User: The target is a UPF0547 domain-containing protein from an Actinomycetota bacterium, possibly just one domain of it.

Target sequence: MSSELERAEAELVAGKNGKALRLAWNVVLDALRRKDVEVLRRAADLSTQIAEASSGKDREGAEQLARYAIASIDDIENGTTQPSFWQKVLGKSAIPTKKCPDCAETIKREAQVCRFCGYRYTPSE

Starting minibinder: NHISDEEADDYFYKLMEILPKKSPSQIILYLEDIESILDKKEYDSEYVEDFLKMVRSLKEILQ

In silico complex, binder last:
Amino acid sequence: MSSELERAEAELVAGKNGKALRLAWNVVLDALRRKDVEVLRRAADLSTQIAEASSGKDREGAEQLARYAIASIDDIENGTTQPSFWQKVLGKSAIPTKKCPDCAETIKREAQVCRFCGYRYTPSE
Amino acid sequence: NHISDEEADDYFYKLMEILPKKSPSQIILYLEDIESILDKKEYDSEYVEDFLKMVRSLKEILQ
């Protein structure tokens, strides 16, 4: 019985770096749901190895995934970390939203400050 | 009407490009587009199935 992590490692050993990266994404997402820090750490290590073996889009993608996995570990272990980029990707709730008038990014309707460009809403206006 | 691993790779790399640039709502829209396309096409590839799993997992997390 092979885990998805073992499948991703096998693809990397076989030199199939793009396939390894795609499988590593599923490992990270599944581990995040389970809050499995040990698997997340192994996936971060794997993503780093994929990046070291790769160039171009595969290298950039693997570096990005490693950062996401590490940020996930920090969130689980520390609870109150502010990984603004990671929150953007891993938001969980259906929250009413609006568009920032300055940069047009989607933000929470109740937000007083746009987290993308710093535009501030004033309560009196 | 069939989707190859290479076509799925194109969607995957585009998704990686937009993740750091777009809002969760915009990413969800793209993920829904991918789902719609893959639901209409036939495939017998474990990698396409794995990519669709990734798309659904990410959409679920972002909602």

How does the binder sit?

Reply: All structures and outcomes here are computed predictions, with no assay behind them. The binder's first and third helices lie against a helical face of the target. On the first, F12 rests on target L21, R22 and W25, with Y13, M16 and L19 extending the patch. On the third, Y47 meets target K19 and R22, M54 meets W25, and L58 and I61 cover L29. Salt bridges include binder D9 to target R22 and binder E46 to target R7.

User: The first step is Y13->L, K22->E and E60->R. Y13 touches target K57 and hydrogen-bonds to D58, binder K22 has no steady partner, and E60 pairs with target R33. Would this make the binder better?

Reply: Probably not; it looks far worse, and the model cannot place it reliably. Leucine cannot make the hydrogen bond, and arginine may repel target R33.

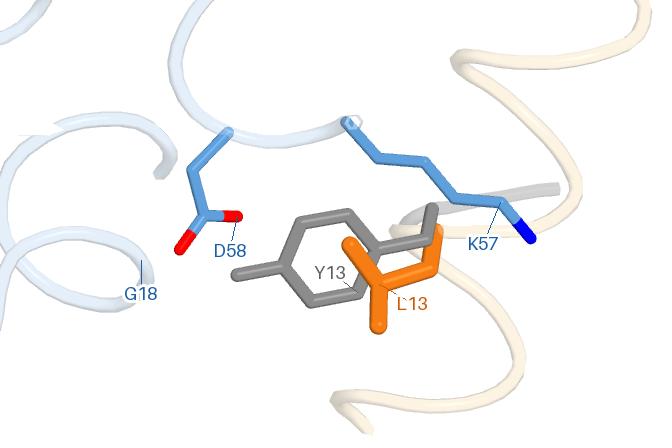
Y13->L by target K57 and D58, with the old side chain gray, the new one orange and the target blue. The close-ups each come from a single predicted structure, whose polar contacts are dashed; the text follows the consensus of the predictions, so the two can differ.

User: Neither I3 nor P24 has a lasting target contact. Does the I3->L, P24->I variant hold on more tightly?

Reply: Seemingly yes, by prediction, and it becomes the baseline. The binder shifts and I24 reaches target Q87, while L3 stays clear. Added contact from the second helix may help, though neither change is tested alone.

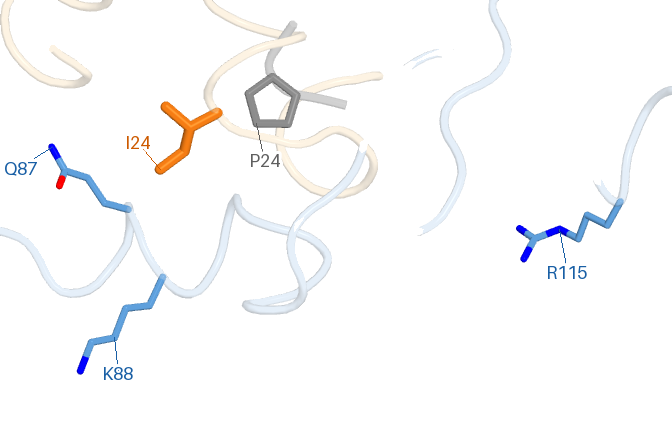
P24->I with target Q87 and K88.

User: Next are F12->Y and L62->Y. F12 sits on target L21, R22 and W25, and L62 grazes L90. Is binding improved over the baseline?

Reply: No, predicted binding falls sharply. Y62 meets target W86, but Y12 loses L21, and binder M16 and I61 shed contacts. The added hydroxyl at 12 may suit this largely nonpolar spot poorly.

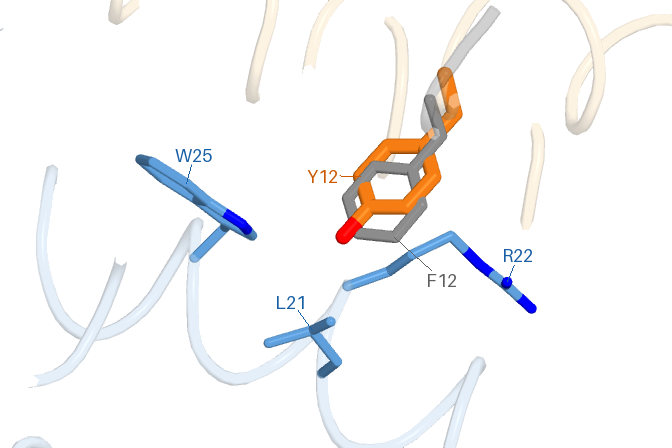
F12->Y among target L21, R22 and W25.

User: Would F12->N with M54->A help? Both old residues lie against target W25, and M54 also has a backbone hydrogen bond with N26.

Reply: Probably not; it looks much worse, with no dependable arrangement. Both replacements are smaller, which likely strips nonpolar cover from the tryptophan.

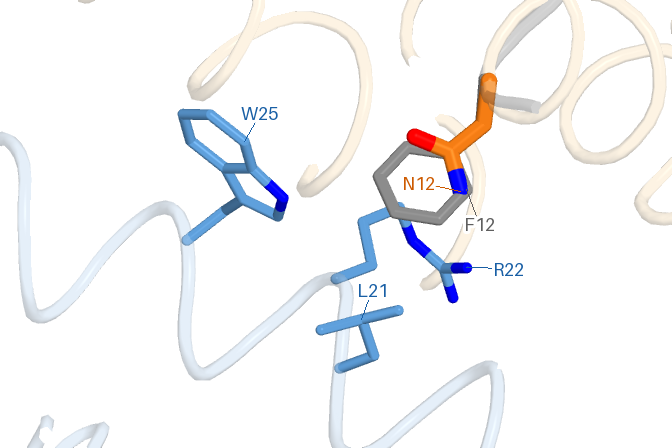
F12->N laid onto the earlier pose, by target L21, R22 and W25.

User: Binder A8, Q26 and I34 make no steady target contact. Do A8->S, Q26->E and I34->V tighten the grip?

Reply: Seemingly yes in the model, and all three are carried forward. The new residues have no steady partners either, while binder M16 loses target L21 and G61, and S57 loses its hydrogen bond to R33. The contacts don't explain the gain.

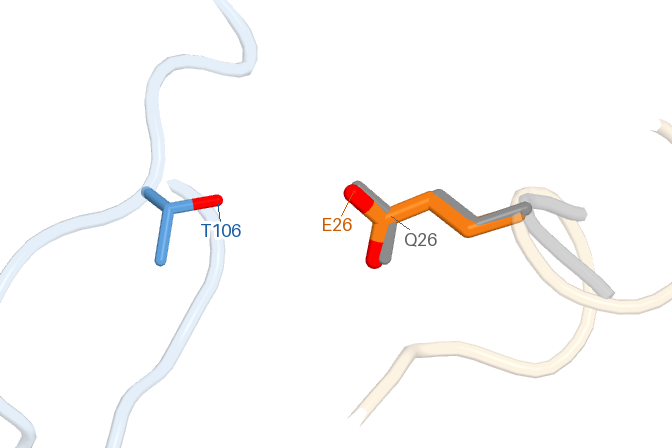
Q26->E with target T106.

User: Y47 lies on target K19 and R22, now hydrogen-bonding to the latter, and L58 touches L29. Do Y47->F and L58->Q improve on the baseline?

Reply: No, predicted binding declines steeply. In a shifted pose, F47 adds target L23 and Q58 adds W86. However, phenylalanine lacks the hydroxyl, and glutamine puts a polar group against target L29; either could be costly.

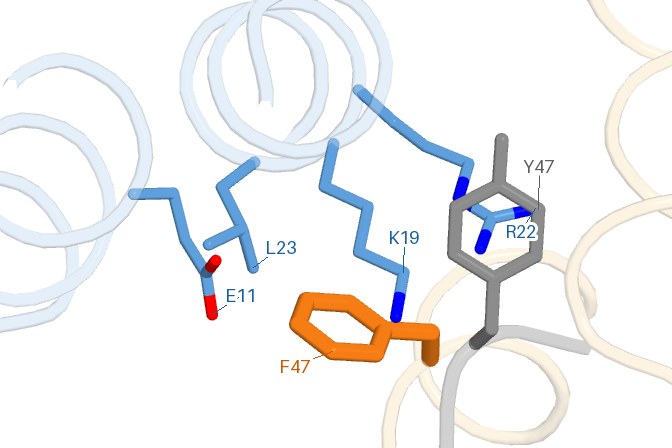
Y47->F among target K19, R22 and L23.

User: Would F12->Y, L19->I and I61->N be an improvement? F12 and L19 share target W25, and I61 covers L29 and L32.

Reply: Probably not; it looks worse. I19 adds target L90, and N61 trades L32 for W86 and a hydrogen bond to the L29 backbone. Y12 only skims the phenylalanine's partners, again suggesting a poorer fit.

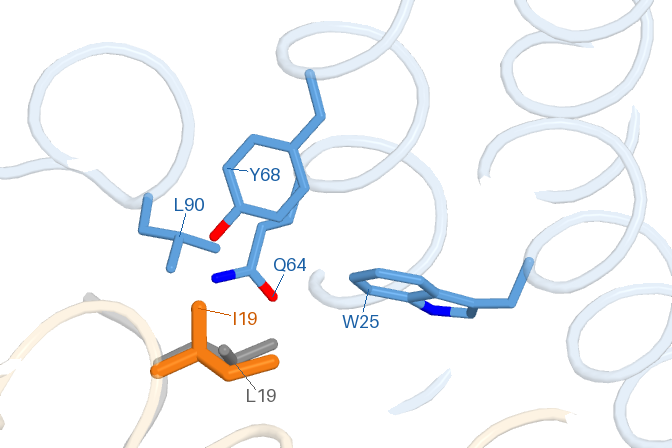
L19->I with target W25 and L90.

User: Does F12->G, P20->I and S57->N give a firmer hold? F12 sits on target L21, R22 and W25, P20 brushes Q64, Y68, L90 and K92, and S57 touches L29.

Reply: Seemingly not; the predicted grip loosens greatly, and no pose is trustworthy. Glycine removes the ring and tends to weaken helices, making it a plausible cause.

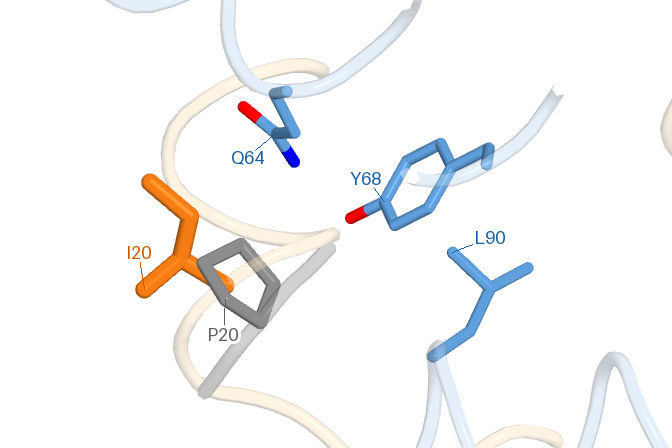
P20->I laid onto the earlier pose, near target Q64, Y68 and L90.

User: Now L19->F, P20->L and K53->H. L19 rests on target W25, P20 makes only glancing contact, and K53 pairs with E4 and touches N26. Is binding better than the baseline's?

Reply: No, it is predicted to decline. The binder shifts, F19 adds target L90, L20 meets Q64, and both form backbone hydrogen bonds with K92. H53 hydrogen-bonds to target D30, but is usually uncharged, and losing the salt bridge may outweigh these gains.

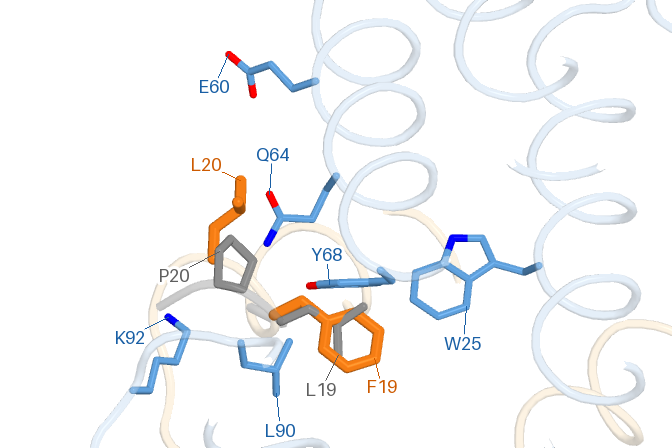
L19->F and P20->L near target W25, Q64, L90 and K92, with the old binder laid onto the new pose.

User: Would F12->W and Y47->D make it better? Both old rings lie against target R22.

Reply: Probably not; it looks worse. W12 keeps the phenylalanine's partners. D47 forms a salt bridge with target K19, but binder E46 loses its own to that lysine. Aspartate may merely take over a charge pairing while giving up the ring's packing.

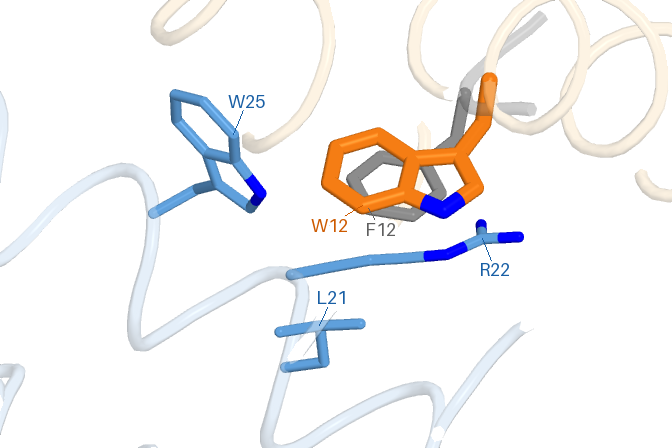
F12->W among target L21, R22 and W25.

User: Binder K22 has no regular partner, and L62 now grazes target W86. Does the K22->E, L62->E variant hold more tightly?

Reply: Seemingly not; its modelled grip loosens. E22 stays clear, while E62, I24 and I27 meet target W86 in a shifted pose. A charge against that ring may be unfavorable, and binder E46 and Y47 lose their polar links to target K19 and R22.

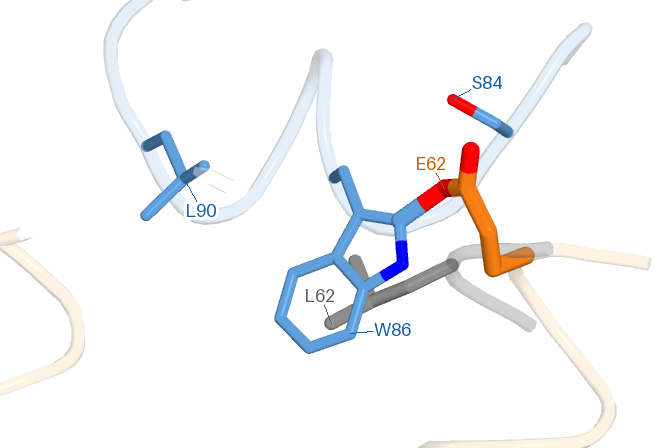
L62->E with target W86 and L90.

User: Do Y13->F, K22->R and M54->F beat the baseline? Y13 meets target K57 and D58, binder K22 is free, and M54 meets W25 and N26.

Reply: No, predicted binding drops a long way. Binder R22 stays free. F13 keeps target K57 but loses the D58 hydrogen bond, and F54 adds L29. The missing hydroxyl could matter, as could a rigid ring replacing flexible methionine.

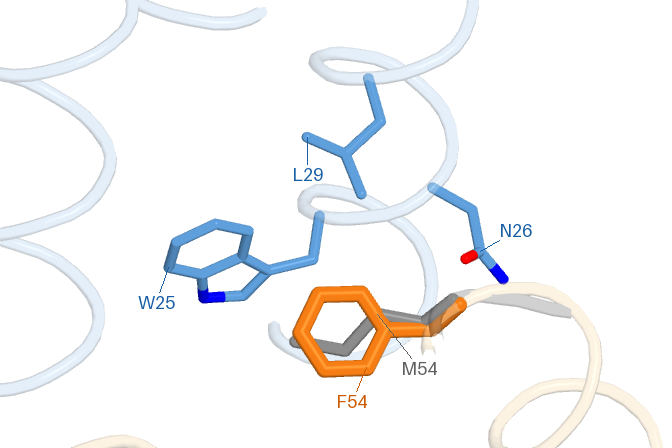
M54->F by target W25, N26 and L29, with the old binder laid onto the new pose.

User: Would Y13->E, I24->N and Y47->Q help? The tyrosines lie at target K57 and D58 and at K19 and R22 respectively, and I24 touches Q87.

Reply: Probably not; it looks worse. E13 pairs with target K57, but N24 only skims W86 and Q47 has no steady partner. One salt bridge apparently cannot replace that much packing.

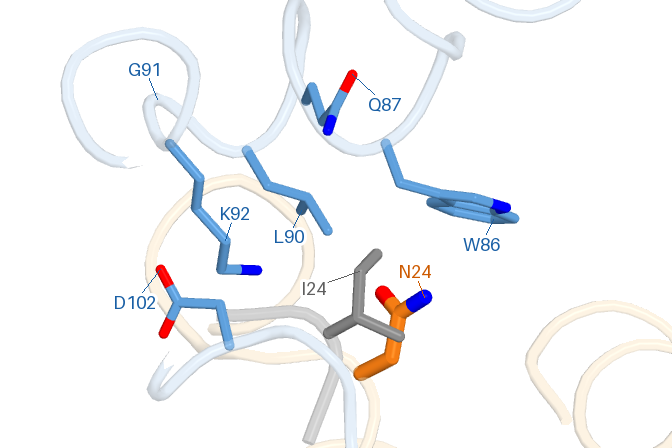
I24->N near target W86, Q87 and L90.

User: E46 bridges to target R7 and K19, and M54 lies on W25. Do E46->R and M54->R strengthen the hold?

Reply: Seemingly not; the predicted hold is far weaker, and the binder finds no reliable position. R46 would face like charges, and R54 would bring a charge into the nonpolar center.

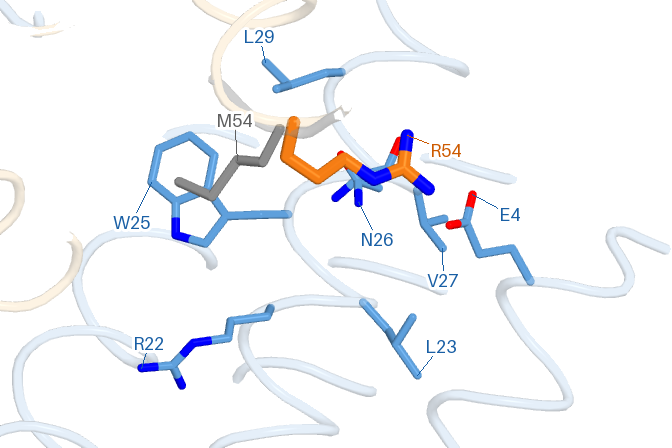
M54->R laid onto the earlier pose, near target W25, N26 and L29.

User: Next come L19->F, E46->Q and Y47->W. L19 touches target W25, E46 pairs with R7 and K19, and Y47 lies on K19 and R22. Is binding improved over the baseline?

Reply: No, predicted binding is on a par, so the baseline stays. The pose shifts, F19 spreads across target W25, Y68, W86 and L90, and W47 adds L23. Q46 loses the salt bridges, which the broader aromatic packing may offset.

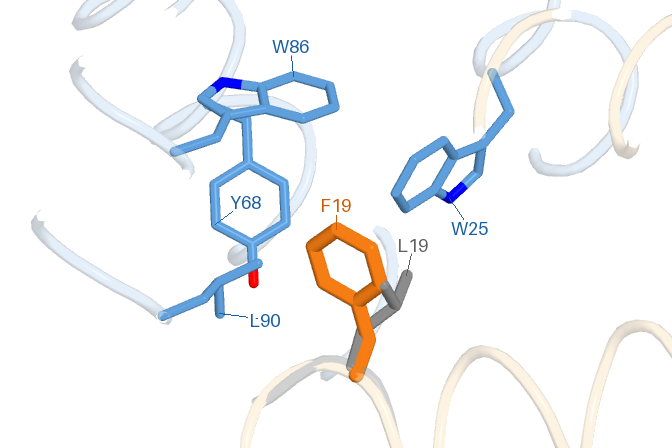
L19->F among target W25, Y68, W86 and L90, with the old binder laid onto the new pose.

User: Would L19->R, K21->Q and E46->A be better? L19 rests on target W25, K21 has no steady partner, and E46 bridges to R7 and K19.

Reply: Probably not; it looks far worse. In a shifted pose, R19 touches target W25 and L90 and hydrogen-bonds to Q64, while Q21 and A46 have no partners. The salt bridges go again, this time with a charge entering a nonpolar patch, which may explain the drop.

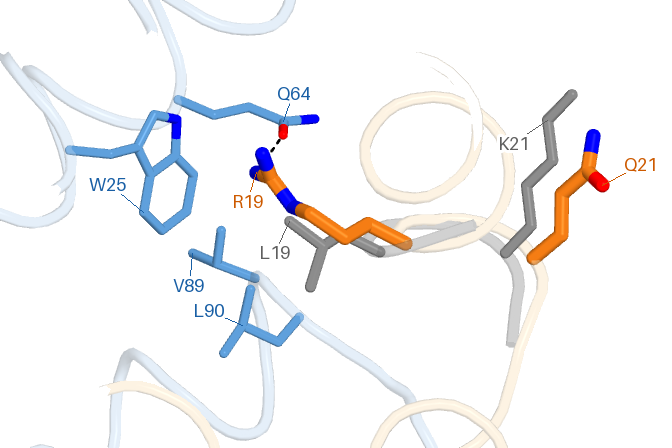
L19->R and K21->Q near target W25, Q64 and L90, with the old binder laid onto the new pose.

User: Does the F12->D, P20->E variant grip harder? F12 covers target L21, R22 and W25, while P20 brushes the region around Y68.

Reply: Seemingly not; the predicted grip is much looser, with no credible pose. Even with target R22 nearby, aspartate is likely a poor substitute for a ring against leucine and tryptophan.

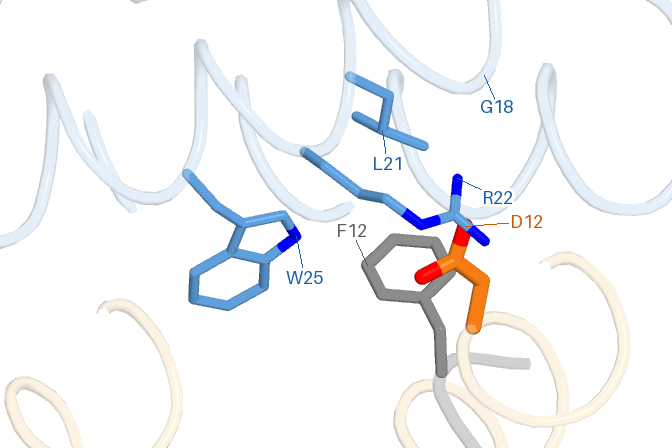
F12->D laid onto the earlier pose, by target L21, R22 and W25.

User: L19 touches target W25, and I24 touches Q87. Do L19->A and I24->A improve on the baseline?

Reply: No, predicted binding declines heavily. The binder shifts, A19 merely grazes target Q64 and Y68, and A24 has no steady contact. Alanine is probably too short to maintain this end of the interface.

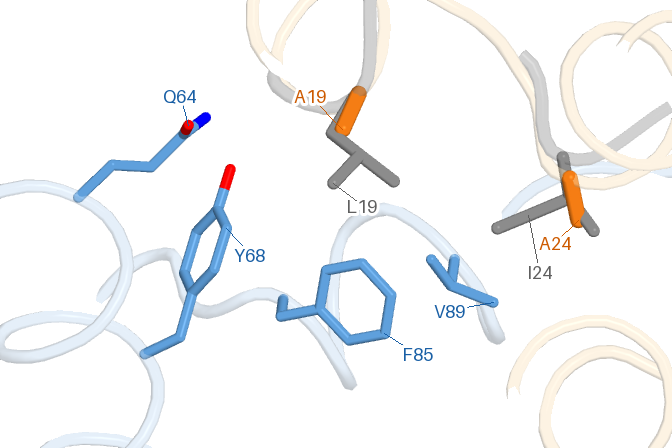
L19->A and I24->A near target Q64 and Y68, with the old binder laid onto the new pose.

User: Would E17->D, D33->K and D50->L make the binder better? E17 and D33 have no steady partners. D50 pairs with target R7, sits close to negative E4, touches L23 and has a backbone hydrogen bond with N26.

Reply: Probably, yes, and this becomes the baseline. D17 and K33 stay off the target. L50 gives up the salt bridge but lies against target K19 and L23 and keeps the backbone bond. Relieving repulsion and adding nonpolar contact is a plausible reason, though the change isn't isolated.

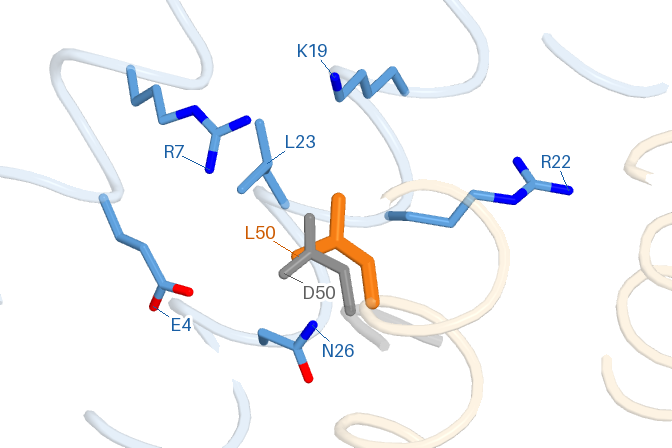
D50->L among target E4, R7, K19, L23 and N26.

User: Which design is best overall?

Reply: That one, carrying I3->L, A8->S, E17->D, P24->I, Q26->E, D33->K, I34->V and D50->L. It is predicted to bind far better than the start, with a confidently modelled interface.

Final sequence: NHLSDEESDDYFYKLMDILPKKSISEIILYLEKVESILDKKEYDSEYVELFLKMVRSLKEILQ

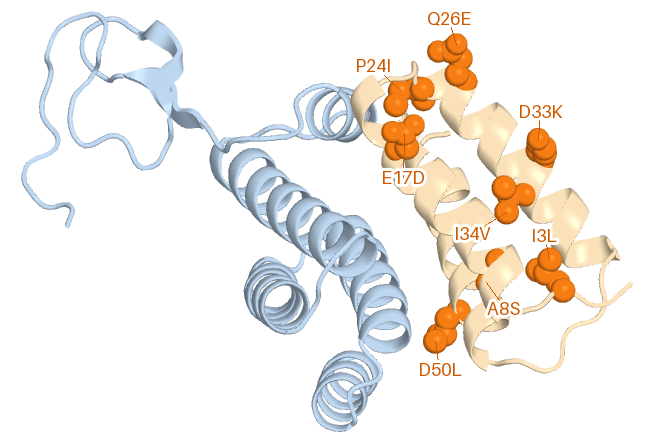
The final complex, with the target pale blue, the binder pale orange and side chains that differ from the start as orange spheres.

User: What does this target want from a binder?

Reply: Every step combines changes, so the lessons are inferences. The predictions favor nonpolar cover around target W25, from binder F12, M16, M54 and a sizeable hydrophobic residue at 19. Binder L58 and I61 continue that cover over target L29, and I24 ends up against target L90.

Toward the edges, they favor binder Y13 for its hydrogen bond to target D58, an aromatic at 47 such as tyrosine over target K19 and R22, and leucine at 50 beside target L23. The favored design also keeps complementary charges: binder D9 with target R22, binder E46 with target R7 and K19, and binder K53 with target E4.

The predictions argue against replacing F12, shrinking 19 or 54, putting charges beside target W25 or W86, and setting like charges opposite each other. Extra contacts alone are a poor guide, since several variants gain them and are still predicted to bind less well.